User: The target is the Ecp2 effector protein domain-containing protein from Ophiocordyceps.

Target sequence: MRPFFVLICSLVLAEGRILRPKSYSRFFPTKQTRANITDTAQMEKRDYNTAHCSGPDPASIKVIREGINYLSSLGGPPFLPQGPGSCSRVSCSWNSAIWLCNDNPSTLLISNWPDVARSAQRIVDACSELKTDGGRVKGYSIEPGGWRVVIGHTVC

Starting minibinder: QPIEIELDYSEKDKVATYEYTEDGKEKTIEIYKYTKDGATKYGFIQYDENGNPTPNPKVKLIQ

Structure prediction before any mutation:
Amino acid sequence: MRPFFVLICSLVLAEGRILRPKSYSRFFPTKQTRANITDTAQMEKRDYNTAHCSGPDPASIKVIREGINYLSSLGGPPFLPQGPGSCSRVSCSWNSAIWLCNDNPSTLLISNWPDVARSAQRIVDACSELKTDGGRVKGYSIEPGGWRVVIGHTVC
Amino acid sequence: QPIEIELDYSEKDKVATYEYTEDGKEKTIEIYKYTKDGATKYGFIQYDENGNPTPNPKVKLIQ
């Protein structure tokens, strides 16, 4: 197939600037994520009430805020492999992590990374204890269009 | 089958390419950036495992 080589060559010529975010496409498929697909489809008009403060062990607020700033600086649209229940760990430092999960059965493109960062910020705003100096946070935020952000503790 | 392709993308506007598996088959997606009404927008072309553009691809775009 000769068209294959032409496409590959064109990709290589553009590769250095644009392919960076793909290193975050590691998945944590869990069945619990799939259980919420129907609810996600029904919540498109209730964005501000989508944060839920339950989940795995909590993460450090300080580290998560650094992760949110990092996500806010990324260019291009996030790419989420086919779900439901497909999760990518998009930030992880000092055992505090942010995941981006696809609740759709189809592949998903989200318009920009700042939208992901704002979703993570909603979890911090809704689920943090603001009066503790090493405060912790856990939770998830369900977004219209069938995706969610998850914050919690994991080994990294 | 109607083909829902509004493809008038320049190669210069390609911002990403992903190779992935969908329904057990290898796919490629090319993502393009453009401006509409002063706002940044994205479009895409999905290719099947043979390198042919997919009509009606199973890809959802939120923008």

All structures and binding outcomes here are computed rather than measured.

What happens with valine in place of the binder's Thr17 and isoleucine in place of Leu61?

Expert: Computed binding goes down sharply, so the starting design remains the incumbent. Thr17, on the binder's first strand, has no steady target contact, while Leu61, in its C-terminal tail, rests on target Leu109. The variant cannot be placed reliably, leaving it unclear which substitution does the harm.

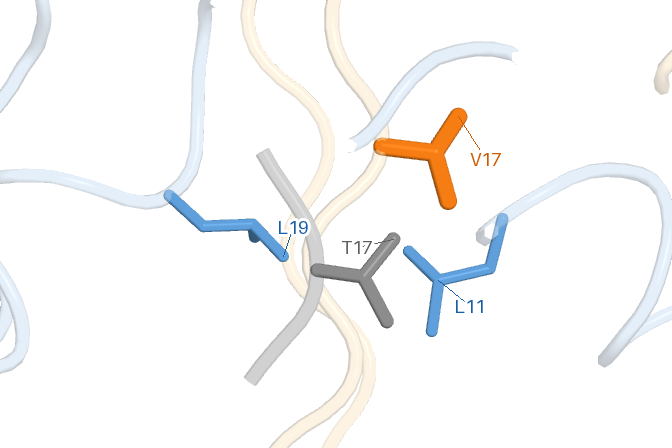
Valine in place of Thr17 near target Leu11 and Leu19, with the old side chain gray, the new one orange and target residues blue. Throughout, dashed lines are the polar contacts of just the one model drawn; a bond that most other predictions lack is treated as absent in the text.

User: What about glutamate in place of Asp13 and phenylalanine in place of Tyr20?

Expert: The pair is predicted to improve binding, and both are carried forward. Both lie on the first strand, where position 13 makes no lasting contact. Tyr20 lies against target Phe79 and Thr107, whereas Phe20, in a shifted pose, meets Phe79 and Pro81. The binder gains other contacts with target Pro77 and Phe79, but its Glu22 and Asp23 lose their hydrogen bonds. Dropping the hydroxyl may suit this nonpolar patch, though that change is not isolated.

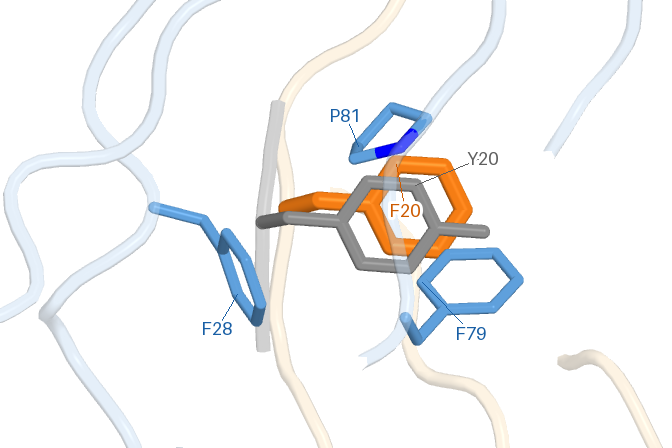
Phenylalanine in place of Tyr20, with target Phe28, Phe79 and Pro81.

User: And alanine in place of Val59?

Expert: The calculation strongly disfavors it. Val59 sits in the tail against the target's 107–109 loop segment, and with alanine no dependable pose emerges. The two lost methyl groups probably supply packing that holds the tail in place.

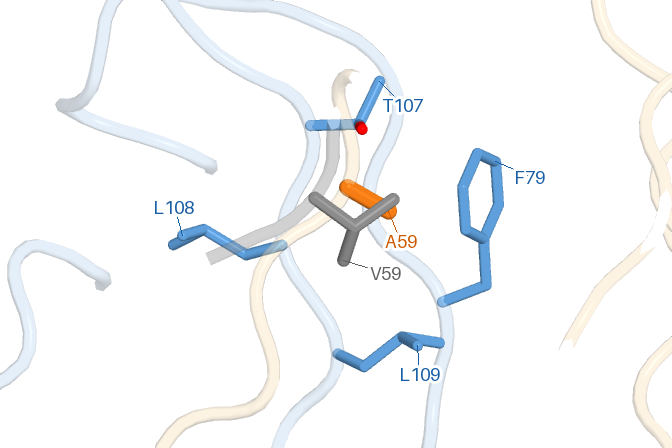
Alanine in place of Val59, with target Phe79, Thr107, Leu108 and Leu109.

User: How about isoleucine in place of Glu6, valine in place of Tyr9, leucine in place of Gln46 and valine in place of Leu61?

Expert: Computed binding goes up, making this the incumbent. Only position 61 steadily touches the target, meeting Leu109 before and after. The pose shifts: binder Phe20 reaches target Thr107 and binder Asp23 regains a hydrogen bond to target Gln82, while the recently gained contacts with target Pro77 and Phe79 go. No single substitution can take the credit.

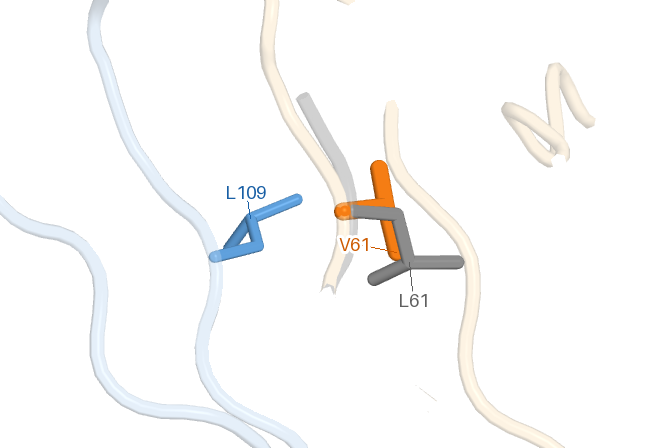
Valine in place of Leu61, with target Leu109.

User: What of threonine in place of Val15, tyrosine in place of Ala16, threonine in place of Glu19 and asparagine in place of Ile62?

Expert: This variant is much less likely to bind, by the model. On the first strand, Tyr16 gains target Phe4, Leu7 and Ile8, while positions 15 and 19 at most graze the target. In the tail, Asn62 keeps backbone hydrogen bonds to target Leu109 and Ser111 but loses isoleucine's packing against Leu108 and Gly145. A polar amide plausibly suits that spot poorly, although the other substitutions may contribute.

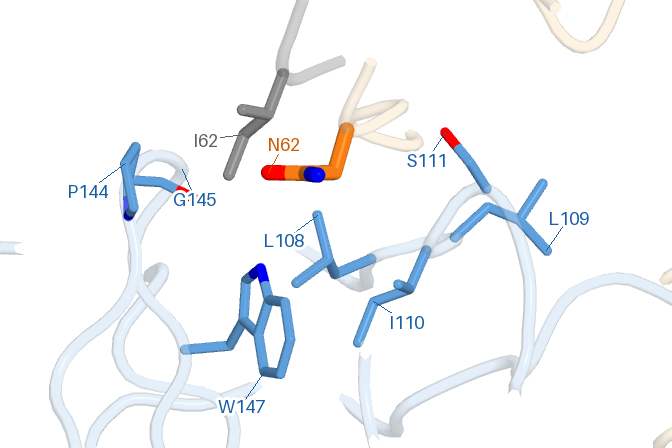
Asparagine in place of Ile62, with target Leu108, Leu109, Ser111 and Gly145.

User: And proline in place of Ala16 with glutamate in place of Lys60?

Expert: They are predicted to impair binding severely, leaving no trustworthy pose. Ala16 has no steady contact, but the tail's Lys60 hydrogen-bonds to target Asn104 and the Gly145 backbone, lies along Leu108, and pairs its backbone with Thr107 and Leu109. Glutamate's side chain cannot donate hydrogen bonds as lysine's does, and proline may distort the first strand, so either could be responsible.

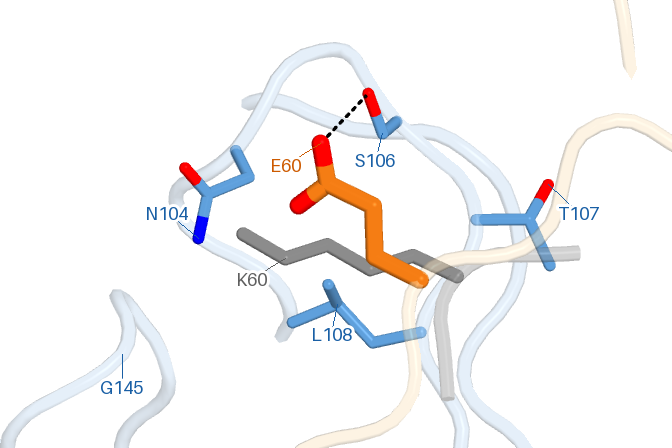
Glutamate in place of Lys60, with target Asn104, Thr107, Leu108 and Gly145.

User: What does leucine in place of Phe20 do?

Expert: Computed binding drops steeply. Leu20 still meets target Phe79 but no longer Thr107, and the shifted binder loses hydrogen bonds to target Gln82 and Ser111. Since tyrosine and phenylalanine both serve here, the site seems to need a broad aromatic ring more than hydrophobicity alone.

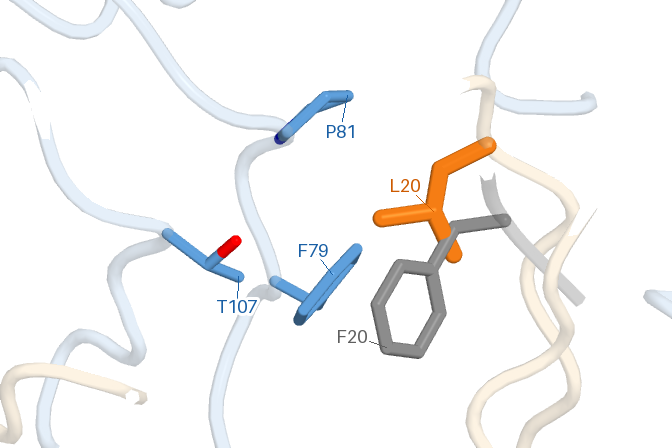
Leucine in place of Phe20, with target Phe79, Pro81 and Thr107.

User: Suppose a round puts tyrosine in place of Glu19, valine in place of Ile29, glutamate in place of Lys60 and leucine in place of Ile62?

Expert: The set is heavily disfavored by the calculation. Tyr19 finds no steady partner, Val29 on the second strand keeps target Phe79, and Leu62 keeps target Leu108 and Gly145 while adding Ile110. Glu60 preserves the backbone pairing but trades hydrogen bonds with target Asn104 and Gly145 for one with Ser106. Glutamate here has now featured in two large declines, which casts suspicion on it without isolating it.

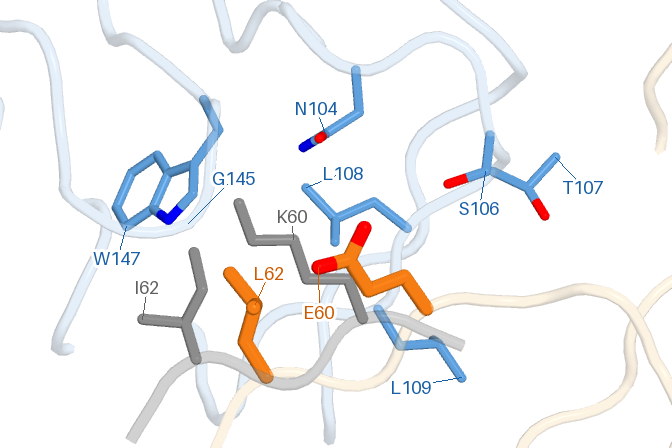
Leucine in place of Ile62 and glutamate in place of Lys60, with target Asn104, Ser106, Leu108 and Gly145.

User: What about lysine in place of Glu19 and glutamate in place of Thr54?

Expert: Computed binding is essentially unchanged, and the incumbent stays. Position 19 goes from brushing target Ala14 and Glu15 to brushing Pro21, and loop position 54 has no steady contact either way. Charge seems to matter little at these peripheral sites.

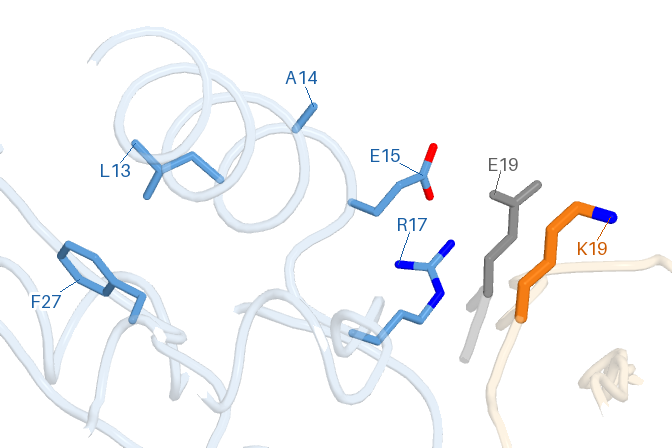
Lysine in place of Glu19, with target Ala14, Glu15 and Arg17.

User: And tryptophan in place of Tyr18, glutamine in place of Glu19, serine in place of Thr21 and phenylalanine in place of Asp23?

Expert: By the model, this design is far less likely to bind. Trp18, on the first strand, keeps target Phe79 and adds Ser10 and Tyr24, while positions 19 and 21 lose faint contacts. In the following loop, Phe23 leans on target Gln82 where aspartate made a hydrogen bond. The pose shifts and the tail loses contacts with target Leu108 and Ser111, so the bulkier rings may be displacing the binder.

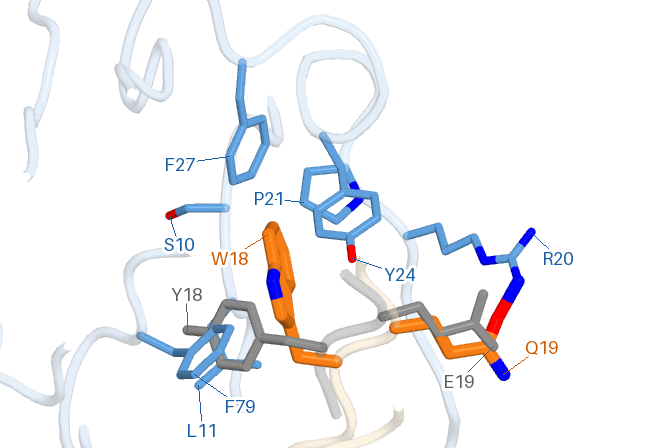
Tryptophan in place of Tyr18 and glutamine in place of Glu19, with target Ser10, Tyr24 and Phe79.

User: How does glutamate in place of Thr35 fare?

Expert: It is favored by the calculation and joins the incumbent. Neither residue at this second-strand position steadily touches the target. The pose adjusts so that binder Lys60 also nestles against target Gly145, but the contacts offer no direct explanation for the gain.

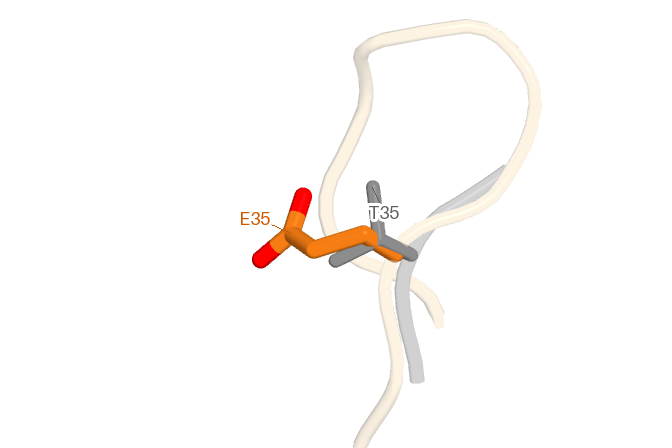
Glutamate in place of Thr35, with no target residue close enough to draw.

User: What about aspartate in place of Val15, leucine in place of Ala16, tyrosine in place of Lys60 and phenylalanine in place of Val61?

Expert: Computed binding falls a long way, and the variant has no reliable placement. Positions 15 and 16 offer little contact in the incumbent, whereas Lys60 bonds to target Asn104 and Gly145, and Val61 sits on target Leu109. Two large rings may not fit this closely paired stretch, though the strand substitutions could also hurt.

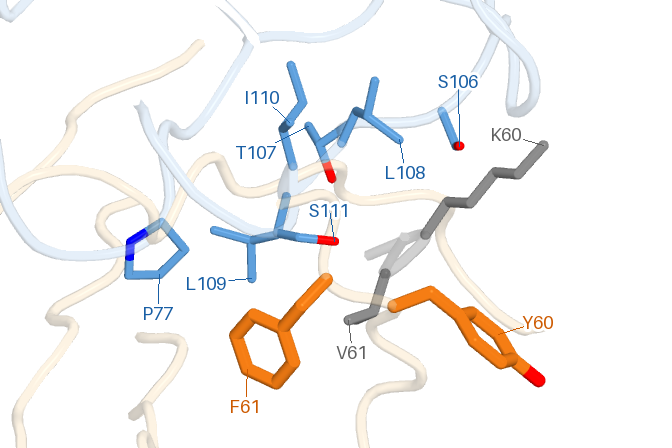
Tyrosine in place of Lys60 and phenylalanine in place of Val61, with target Thr107, Leu108 and Leu109.

User: And valine in place of Ile3 with glutamate in place of Thr54?

Expert: The design is about as likely to bind, by the model, so neither is kept. Near the N-terminus, Ile3 touches target Pro77 and Leu109, while the shorter valine reaches only Pro77. Position 54 again makes no steady contact. Binder Ile62 gains target Trp147 as the pose moves, perhaps offsetting the loss.

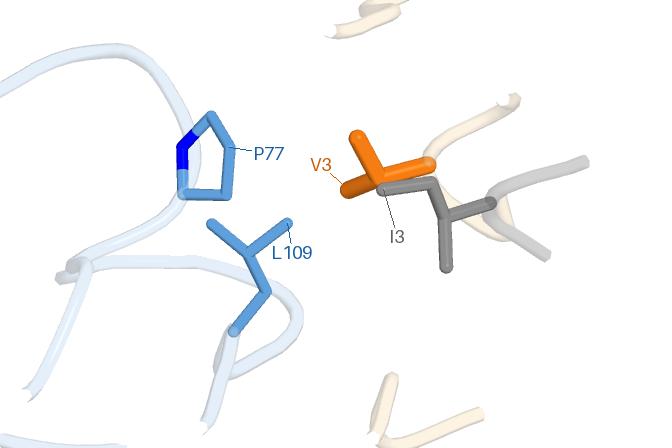
Valine in place of Ile3, with target Pro77 and Leu109.

User: What does lysine in place of Ile5 do?

Expert: It is predicted to impair binding. This loop position has no lasting target contact with either residue, so the interface does not explain the result. A charged side chain might disturb the binder's own packing.

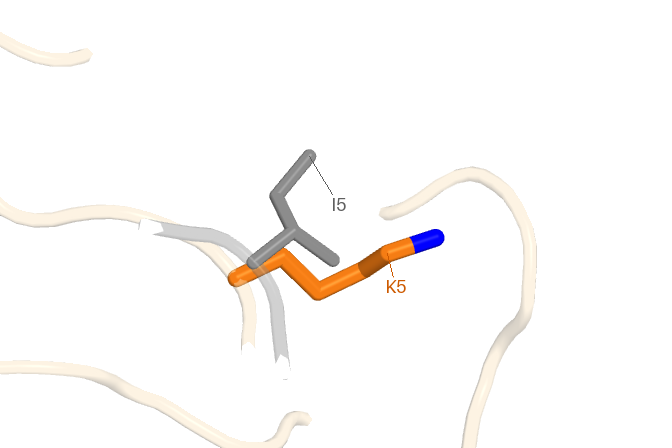
Lysine in place of Ile5, with no target residue near enough to show.

User: How about histidine in place of Phe44, leucine in place of Glu49, phenylalanine in place of Asn50 and isoleucine in place of Val61?

Expert: The calculation disfavors this round by a wide margin and yields no credible pose. Loop positions 49 and 50 have no steady contacts in the incumbent, but Phe44, on the third strand, and Val61 both press on target Leu109. A more polar ring and a larger branched residue may spoil that cluster, though the four effects cannot be separated.

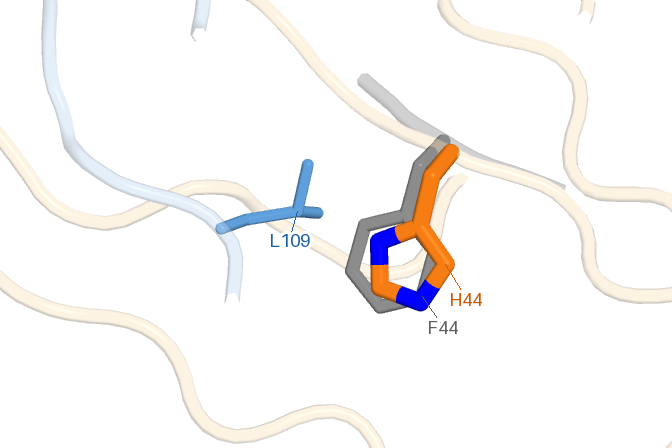
Histidine in place of Phe44, with target Leu109.

User: And glutamine in place of both Glu22 and Val59?

Expert: Computed binding goes down greatly, with the binder's position left uncertain. Glu22, on the first strand, only skims target Gln82 and Thr107, while Val59 fits against target Leu108 and Leu109. Given the earlier alanine result, losing valine's nonpolar packing is the likelier cause.

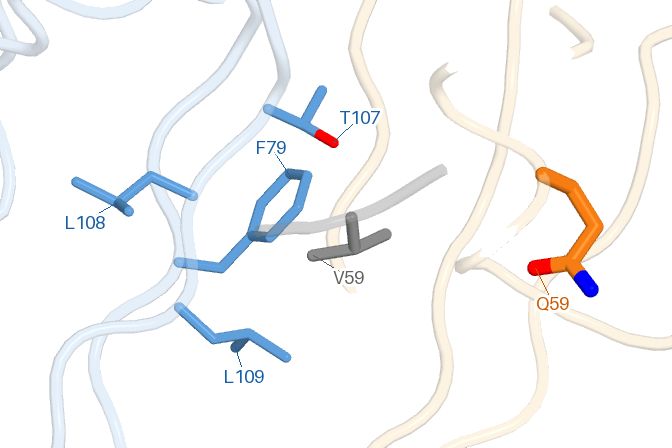
Glutamine in place of Val59, with target Phe79, Thr107, Leu108 and Leu109.

User: What about phenylalanine in place of Thr17 and valine in place of Gly51?

Expert: Together they are predicted to impair binding substantially. Neither original residue has a steady target contact. Phe17 picks up target Ile18 and Val51 finds no partner, while binder Asp23 loses both hydrogen bonds to target Gln82. That loss may matter, or valine may strain a loop that relies on glycine's flexibility.

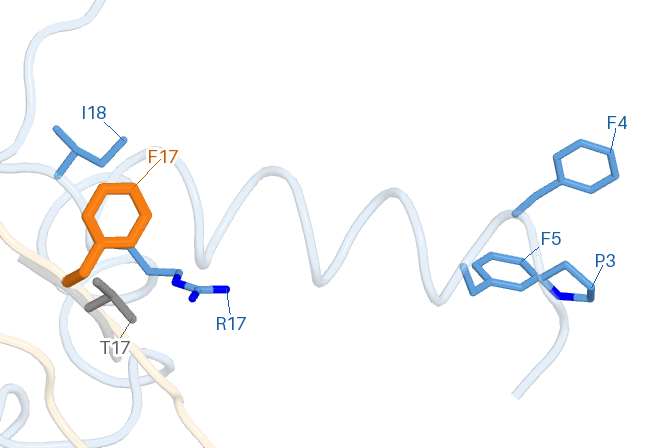
Phenylalanine in place of Thr17, with target Phe4, Phe5 and Ile18.

User: Which design is best overall?

Expert: The incumbent that adds Glu35 to the earlier Ile6, Val9, Glu13, Phe20, Leu46 and Val61. Its computed binding is far above the starting design's, and its interface is predicted with confidence.

Final sequence: QPIEIILDVSEKEKVATYEFTEDGKEKTIEIYKYEKDGATKYGFILYDENGNPTPNPKVKVIQ

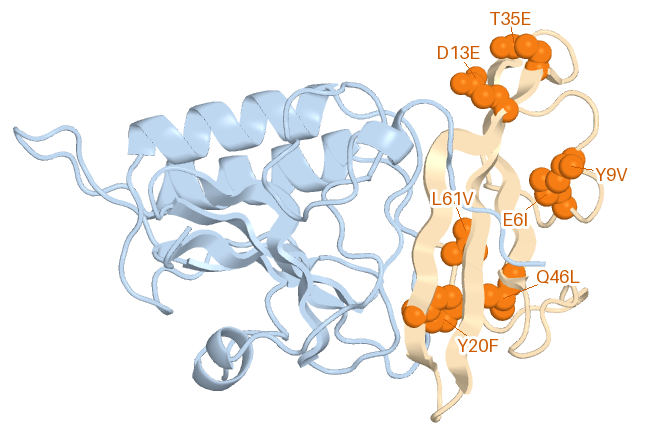
The whole final complex, with the target pale blue, the binder pale orange and side chains that differ from the start as orange spheres.

User: What does this target want from a binder?

Expert: The predictions favor a tail whose backbone hydrogen-bonds to target Thr107, Leu109 and Ser111. Along that tail they favor valine at 59 and 61 against the target's leucines, lysine at 60 reaching target Asn104 and Gly145, and a nonpolar residue such as isoleucine at 62. Binder Ile3 and Phe44 also cover target Leu109.

At the target's Pro77 and Phe79 patch, they favor an aromatic ring at binder position 20, supported by Tyr18, Ile29, Ile31 and Tyr42, with Asp23 hydrogen-bonding to target Gln82.

The clearest things to avoid are alanine at 59, leucine at 20 and, less severely, lysine at 5. Replacing Lys60, putting polar residues at 44, 59 or 62, and using isoleucine or phenylalanine at 61 are also disfavored, though seen only alongside other substitutions. Variants that add aromatic contacts with the target's N-terminal stretch fare poorly too, so the predictions favor preserving the two loop patches over reaching for more surface.